The starting design was a nanobody modelled against a helical face of a DUF6189 family protein from Actinomycetes, touching it with all three CDRs and part of the framework.

Target: MEIRELAELTGRVIDRVVPRLEARGSAARYAESIRGANRAGEWQIALESLVGVLADEGIAVTADDHRDLTRLFDHFARSRSADVRSRAELGRSDLDKVVVS

Starting nanobody: EVQLVESGGGLVQPGGSLRLSCAASGYTYGIYRTGWYRQAPGKGREFVAAITRRNITNYADSVKGRFTISRDNSKNTVYLQMNSLRAEDTAVYYCAAWSFEDGFSWYWGQGTQVTVSS

The two are predicted to dock like this:
Amino acid sequence: MEIRELAELTGRVIDRVVPRLEARGSAARYAESIRGANRAGEWQIALESLVGVLADEGIAVTADDHRDLTRLFDHFARSRSADVRSRAELGRSDLDKVVVS
Amino acid sequence: EVQLVESGGGLVQPGGSLRLSCAASGYTYGIYRTGWYRQAPGKGREFVAAITRRNITNYADSVKGRFTISRDNSKNTVYLQMNSLRAEDTAVYYCAAWSFEDGFSWYWGQGTQVTVSS
């Protein structure tokens, strides 16, 4: 996945999913930090934070969003960086716990 | 702004058990998740286990069924109970905390050595 495609897909997923956090009092506090990380180009941080909050708060996503998140974490899982791959393992584990509706 | 101190490492025989502790201090309000990573000589850091403030747990496949992560809310402390230890579990175990304050940051402890040897 090229950097342009990574940035565009990440942005679309965040725009579609973060409003679900904003609708929850307990989860709304994370929304600004996730959007900020995304704007700063910290896409893995933004996406890790997003799926962690979704799983922890039991917030559902659509099947399309879950598929897009899977593609994004698959990209990180192929990194040459052991740290990037190791963080992606946790994110994939969170994603497996995210409710799909 | 967050300090993590690991304890409970040591030398143990195969099949034995150890309990690691990670005590957090400083600005702990923003800690969303605490977990354990490990690093064997010549290898990168490997995810082991993590727990959220709401007790959602994650485990690496290599430790499922043998390791249990838990937390004590009153002590800002996270525990890793390691049972049925094997030689391949030999590593330095690092506590890591993930904070959402100030744009999400990772904090790392100094590590505690676990050696599994007969």

Residues are numbered sequentially along each chain, not by an antibody scheme. In CDR1, Tyr32 lay against the target's Tyr30, Gly52, Val53 and Asp56, while Arg33 paired with target Asp94. CDR2 gathered around target Asp56 and reached Ser93, Asp94 and Lys97. CDR3 contributed Phe100 and Phe104, and framework Phe47 covered target Glu89 and Leu90. All structures and substitution effects here were computed predictions, not measurements.

The first variant, Tyr29 to Trp in CDR1, was predicted to make little difference. The tyrosine only grazed target Arg29 and the tryptophan found no lasting contact, so the bigger ring apparently had nothing to add. The starting design remained the current lead.

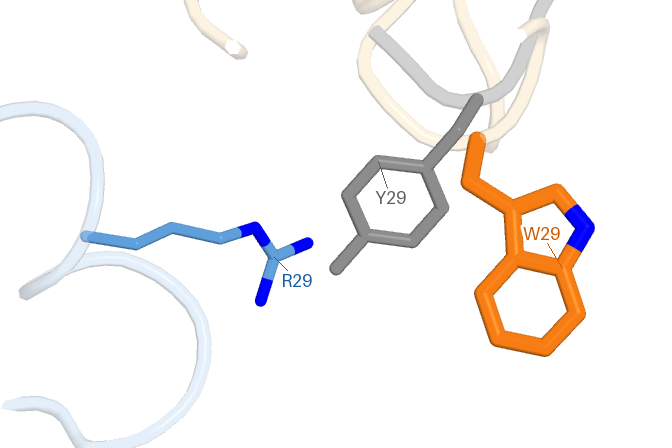
Tyr29 to Trp beside target Arg29, with the old side chain gray, the new one orange and the target blue. Throughout, dashed lines are the polar contacts of just the one model drawn; a bond that most other predictions lack is treated as absent in the text.

Arg33 to Tyr, Gly103 to Val and Phe104 to Tyr together gave a predicted loss. Arg33 had rested on target Leu90 and formed a salt bridge with Asp94, Phe104 had nestled among target Ser33, Ile34, Ile45 and Ser49, and Gly103 had no stable partner. The variant could not be placed reliably. Losing the charge pair or bringing a hydroxyl near the isoleucines might have been responsible.

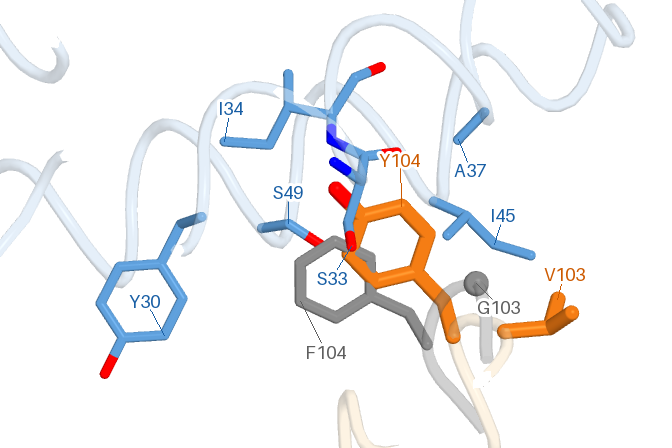
Phe104 to Tyr and Gly103 to Val, overlaid on the earlier pose, near target Ser33, Ile34, Ile45 and Ser49.

Combining Ala50 to Leu, Arg54 to His and Phe104 to Tyr was also expected to hurt. Ala50 had just brushed target Leu90, and Arg54 had formed salt bridges with target Asp56 and Glu57, which a shorter, mostly neutral histidine would struggle to keep. No dependable pose emerged. Tyr104 had now featured in two losses, but never alone.

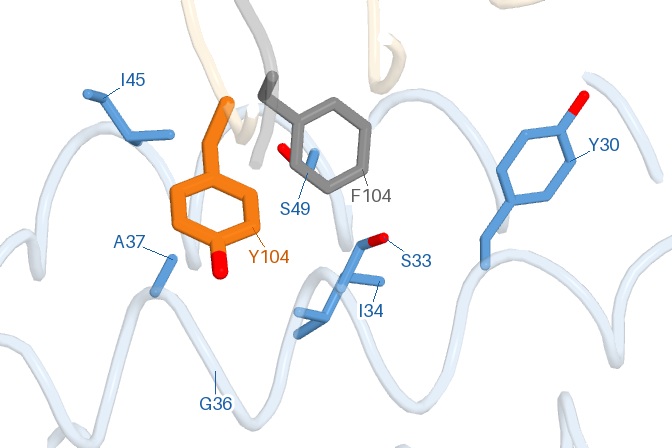
Phe104 to Tyr among target Tyr30, Ser33, Ile34, Ile45 and Ser49.

Arg33 to Lys, Thr52 to Asp and Phe100 to Leu came out as a predicted loss. Thr52 had hydrogen-bonded to target Asp56, so an aspartate there could have set two negative charges together. The other substitutions shortened the partner of target Asp94 and removed a ring from target Tyr30. With the pose uncertain, none could be singled out.

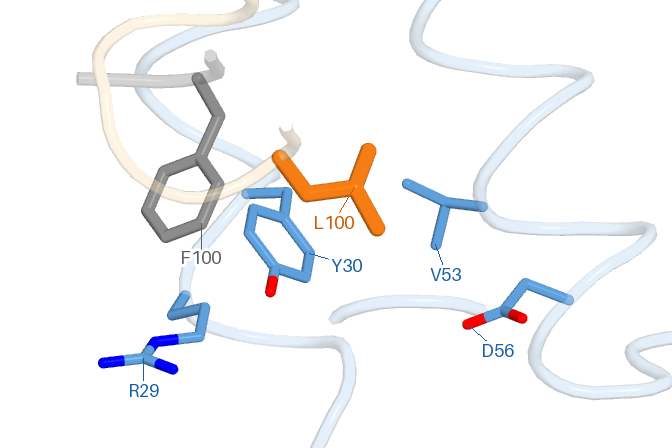
Phe100 to Leu with target Arg29, Tyr30, Val53 and Asp56.

Asn58 to Leu, alone in CDR2, was expected to hurt. The asparagine had touched target Leu90 and Ser93 while hydrogen-bonding to Ser93 and Asp94. Leucine is similar in size but its side chain cannot make those bonds, which may be why the variant found no convincing placement.

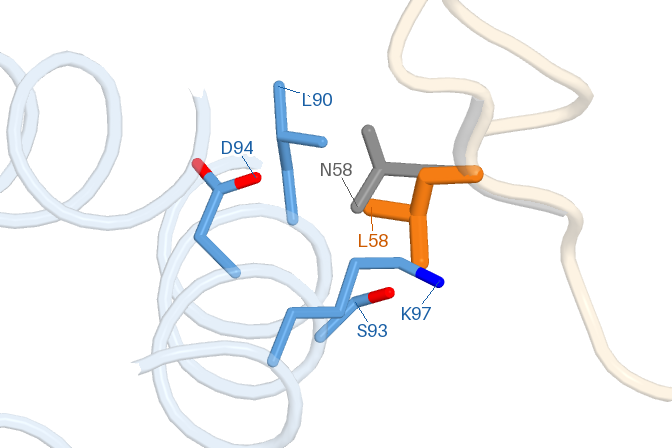
Asn58 to Leu, overlaid on the earlier pose, with target Leu90, Ser93, Asp94 and Lys97.

Phe100 to Gln in CDR3 left the prediction about level. Glutamine still lay against target Tyr30, while the binder's Phe104 picked up Tyr30 and let go of target Ile45. A ring at position 100 seemed dispensable in this background, but the substitution was not kept.

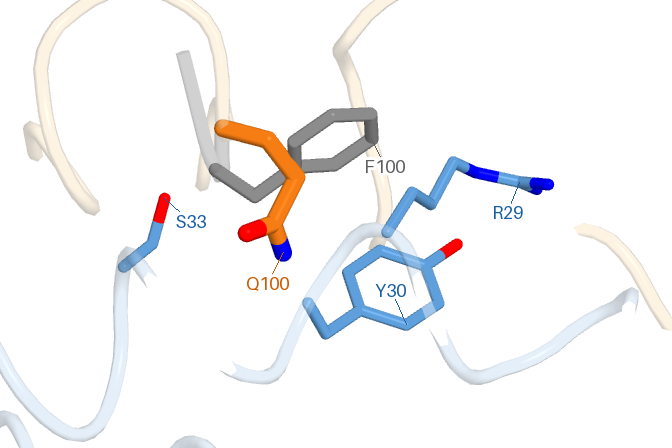
Phe100 to Gln beside target Arg29, Tyr30 and Ser33.

With Asn58 to Met, the result was a predicted loss. Methionine is more flexible than leucine, yet it too left the pose unresolved. Both results suggested that the amide's hydrogen bonds to target Ser93 and Asp94 mattered more than extra nonpolar surface near Leu90.

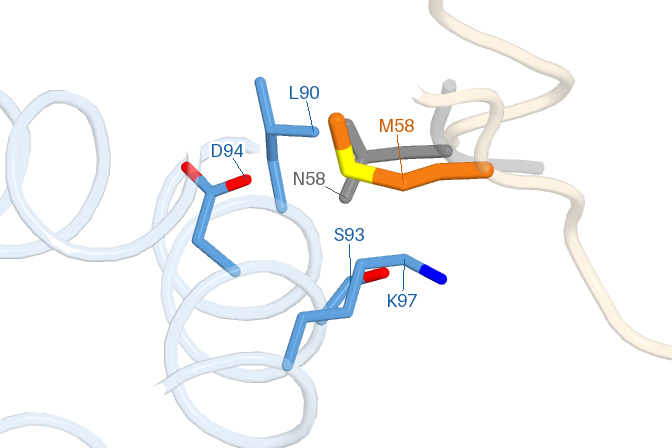
Asn58 to Met facing target Leu90, Ser93, Asp94 and Lys97.

Tyr32 to Phe in CDR1 produced a large predicted gain. The ring stayed against target Tyr30, Gly52, Val53 and Asp56, while the hydrogen bonds to the backbone of Gly52 and Val53 disappeared. A buried hydroxyl has to give up its bonds to water, and perhaps these replacements did not repay that cost. A hydrogen bond in a model is not automatically an asset. This variant became the current lead.

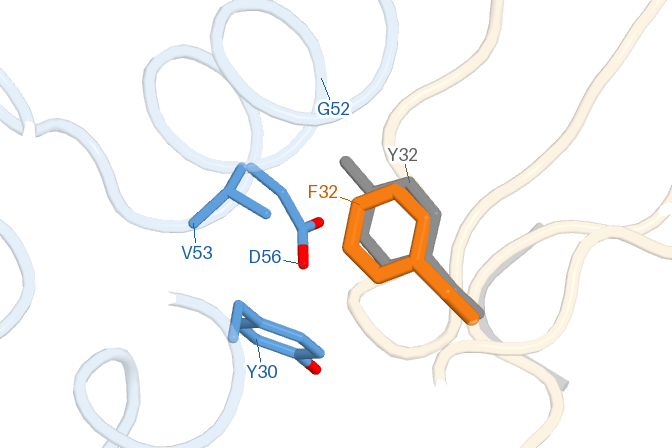
Tyr32 to Phe against target Tyr30, Gly52, Val53 and Asp56.

On that background, Arg54 to Lys, Ile56 to Phe and Asp102 to Pro were expected to help. Lys54 preserved the arginine's contacts with target Asp56 and Glu57, including the Glu57 salt bridge. Where Ile56 had met only target Asp56, the broader phenylalanine also reached Ala55 and Lys97. Position 102 made no stable contact either way, though proline might have stiffened CDR3, and the binder's Trp106 gained contact with target Arg87. Wider packing was a plausible cause, but no substitution was isolated. All three were carried forward.

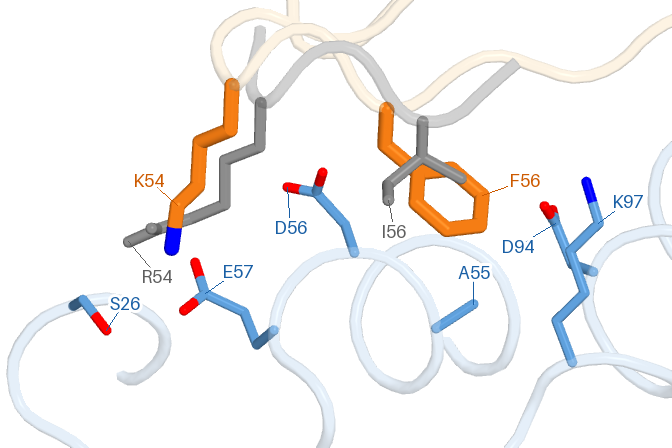
Arg54 to Lys and Ile56 to Phe with target Ala55, Asp56, Glu57 and Lys97.

Phe100 to Arg brought a large predicted loss. In the current lead, Phe100 lay against target Tyr30 and Ser49 and had a backbone hydrogen bond with Ser33, whereas the arginine variant had no reliable pose. Since glutamine had been tolerated, albeit in an earlier background, arginine's charge or length seemed a likelier problem than the missing ring alone.

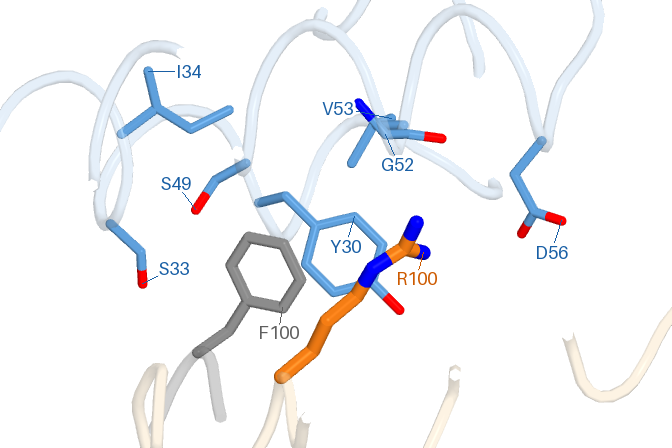
Phe100 to Arg near target Tyr30, Ser33, Ser49 and Val53.

Phe56 to Leu, Asn58 to Lys and Trp106 to Phe were expected to hurt badly. They removed the ring spanning target Ala55, Asp56 and Lys97, the amide bonded to target Ser93 and Asp94, and the tryptophan that hydrogen-bonded to target Glu48 and leaned on Arg87. The complex was too uncertain to show which mattered most.

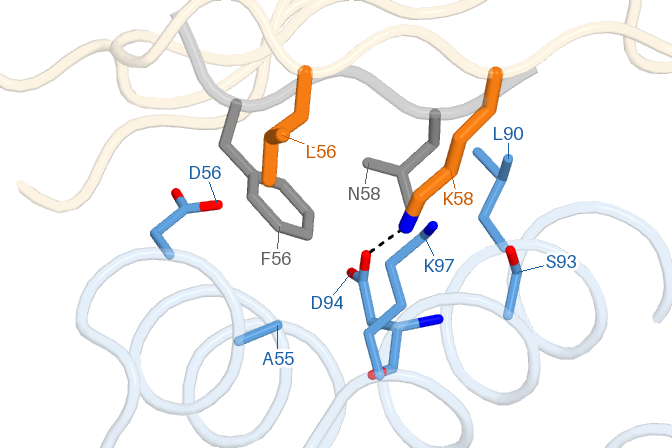
Asn58 to Lys and Phe56 to Leu with target Ala55, Asp56, Ser93, Asp94 and Lys97.

For Phe32 to His, the predicted loss was large. Histidine stayed near target Tyr30, Gly52, Val53 and Asp56 but only skimmed them, where phenylalanine had sat snugly. Together with the tyrosine comparison, this pointed to a site that preferred a full-sized nonpolar ring.

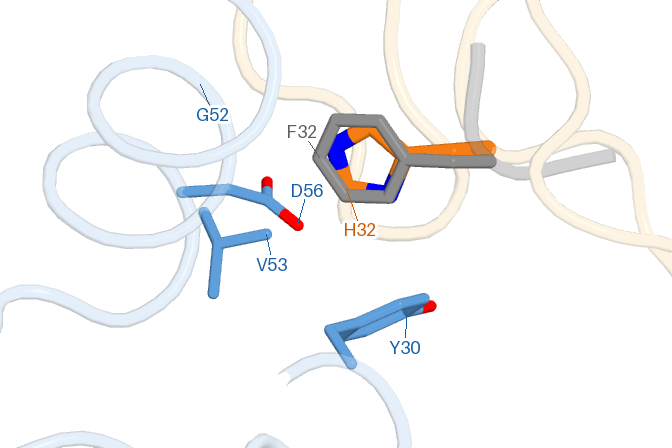
Phe32 to His beside target Tyr30, Gly52, Val53 and Asp56.

Phe32 to Tyr, Arg33 to Pro and Phe100 to Trp added up to a steep predicted loss. The variant restored the less favored hydroxyl, gave up the salt bridge to target Asp94 and enlarged the ring that had met target Tyr30 and Ser49. Proline could also have distorted CDR1, but there was no trustworthy pose to check.

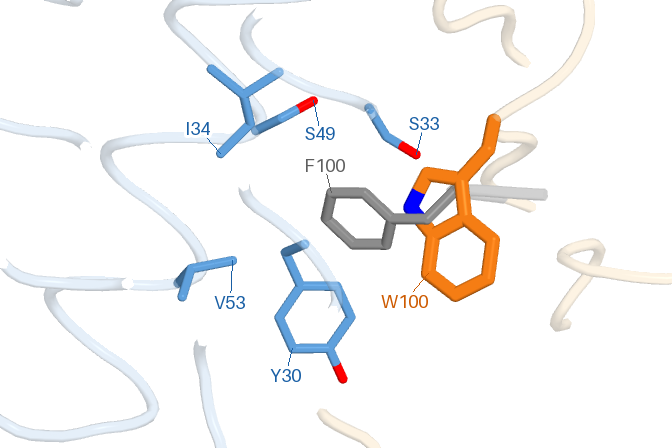
Phe100 to Trp, overlaid on the earlier pose, near target Tyr30, Ser33, Ile34, Ser49 and Val53.

Arg33 to Asn by itself was expected to hurt severely. Arginine can lay its long stem on target Leu90 while its charged tip meets Asp94, and a short, neutral asparagine is poorly suited to either job. The nanobody no longer settled convincingly, suggesting that replacing Arg33 had contributed to the earlier combined losses too.

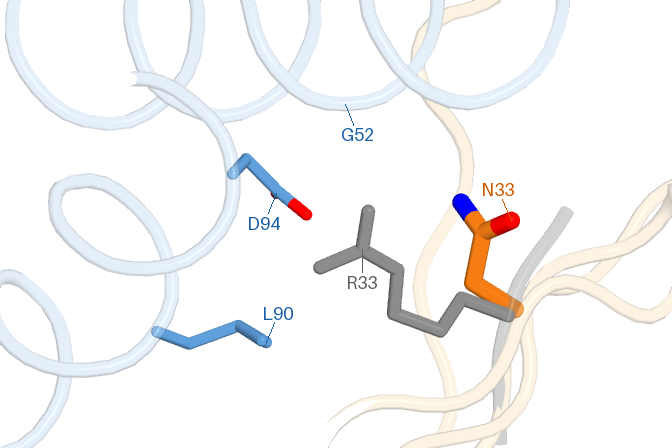
Arg33 to Asn, overlaid on the earlier pose, with target Gly52, Leu90 and Asp94.

Lys54 to Gly, Phe56 to Arg and Asn58 to His, all in CDR2, gave a heavy predicted loss. Glycine could not maintain the salt bridge to target Glu57, arginine put a positive charge where a ring had touched target Lys97, and histidine altered the partner of target Ser93 and Asp94. Without a credible pose, all three stayed suspects.

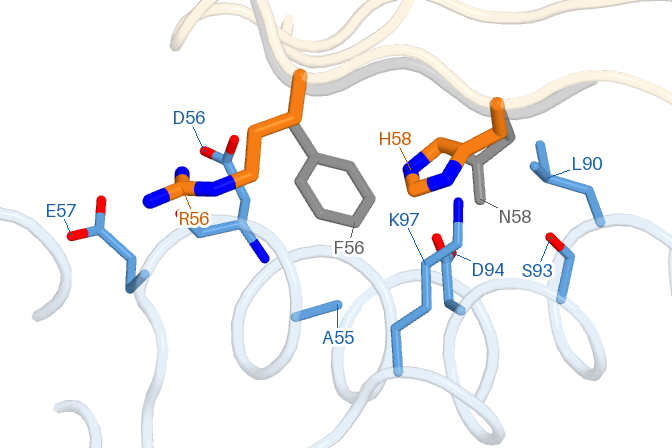
Asn58 to His and Phe56 to Arg, overlaid on the earlier pose, near target Asp56, Ser93, Asp94 and Lys97.

Trp98 to Leu in CDR3 was expected to help greatly. The local contacts did not explain it: tryptophan had pressed against target Ser49 and hydrogen-bonded to it, while leucine hardly reached it. Elsewhere, framework Arg45 traded a backbone hydrogen bond with target Ser86 for a salt bridge with Asp83. The binder's Phe104 gained target Tyr30 and lost Ala37, and its Trp106 settled against target Glu48. Removing bulk may have let the surrounding surface seat better. This variant became the current lead.

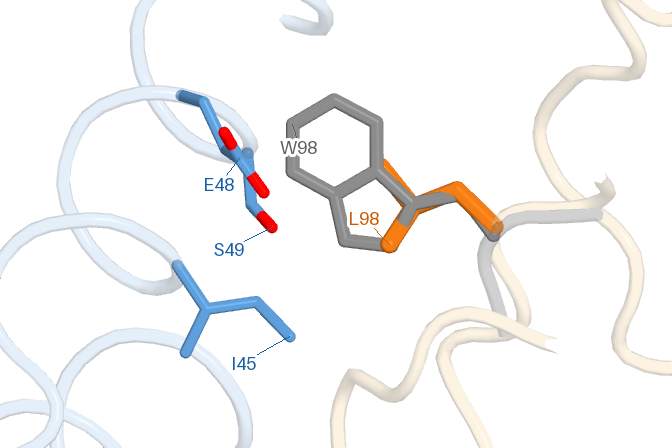
Trp98 to Leu beside target Ile45, Glu48 and Ser49.

That design was the best overall, a large predicted gain over the start. It carried Tyr32 to Phe, Arg54 to Lys, Ile56 to Phe, Trp98 to Leu and Asp102 to Pro, and its interface was modelled with confidence.

Final nanobody: EVQLVESGGGLVQPGGSLRLSCAASGYTYGIFRTGWYRQAPGKGREFVAAITRKNFTNYADSVKGRFTISRDNSKNTVYLQMNSLRAEDTAVYYCAALSFEPGFSWYWGQGTQVTVSS

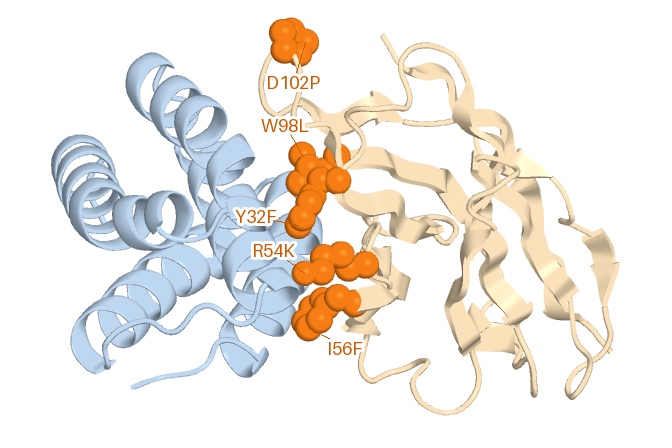
The final complex, with the target pale blue, the binder pale orange and the side chains that differ from the start as orange spheres.

For this target, the predictions favored nonpolar rings on the helical face, flanked by specific polar partners. The clearest preferences in the binder were phenylalanine at 32 against target Tyr30, Gly52, Val53 and Asp56, arginine at 33 for target Leu90 and Asp94, asparagine at 58 for target Ser93 and Asp94, and leucine over bulky tryptophan at 98.

Other features were supported only by contacts and combined substitutions: a neutral hydrogen-bonding group at 52 for target Asp56, a positive charge at 54 for target Glu57, and aromatics at 56, 104 and 106. Framework Tyr37, Arg45 and Phe47 covered the target's stretch from Asp83 to Leu90 but were never varied. The predictions argued against a polar ring at 32, a short neutral residue at 33, nonpolar replacements at 58 and arginine at 100, and they showed no benefit from a bigger ring at peripheral position 29.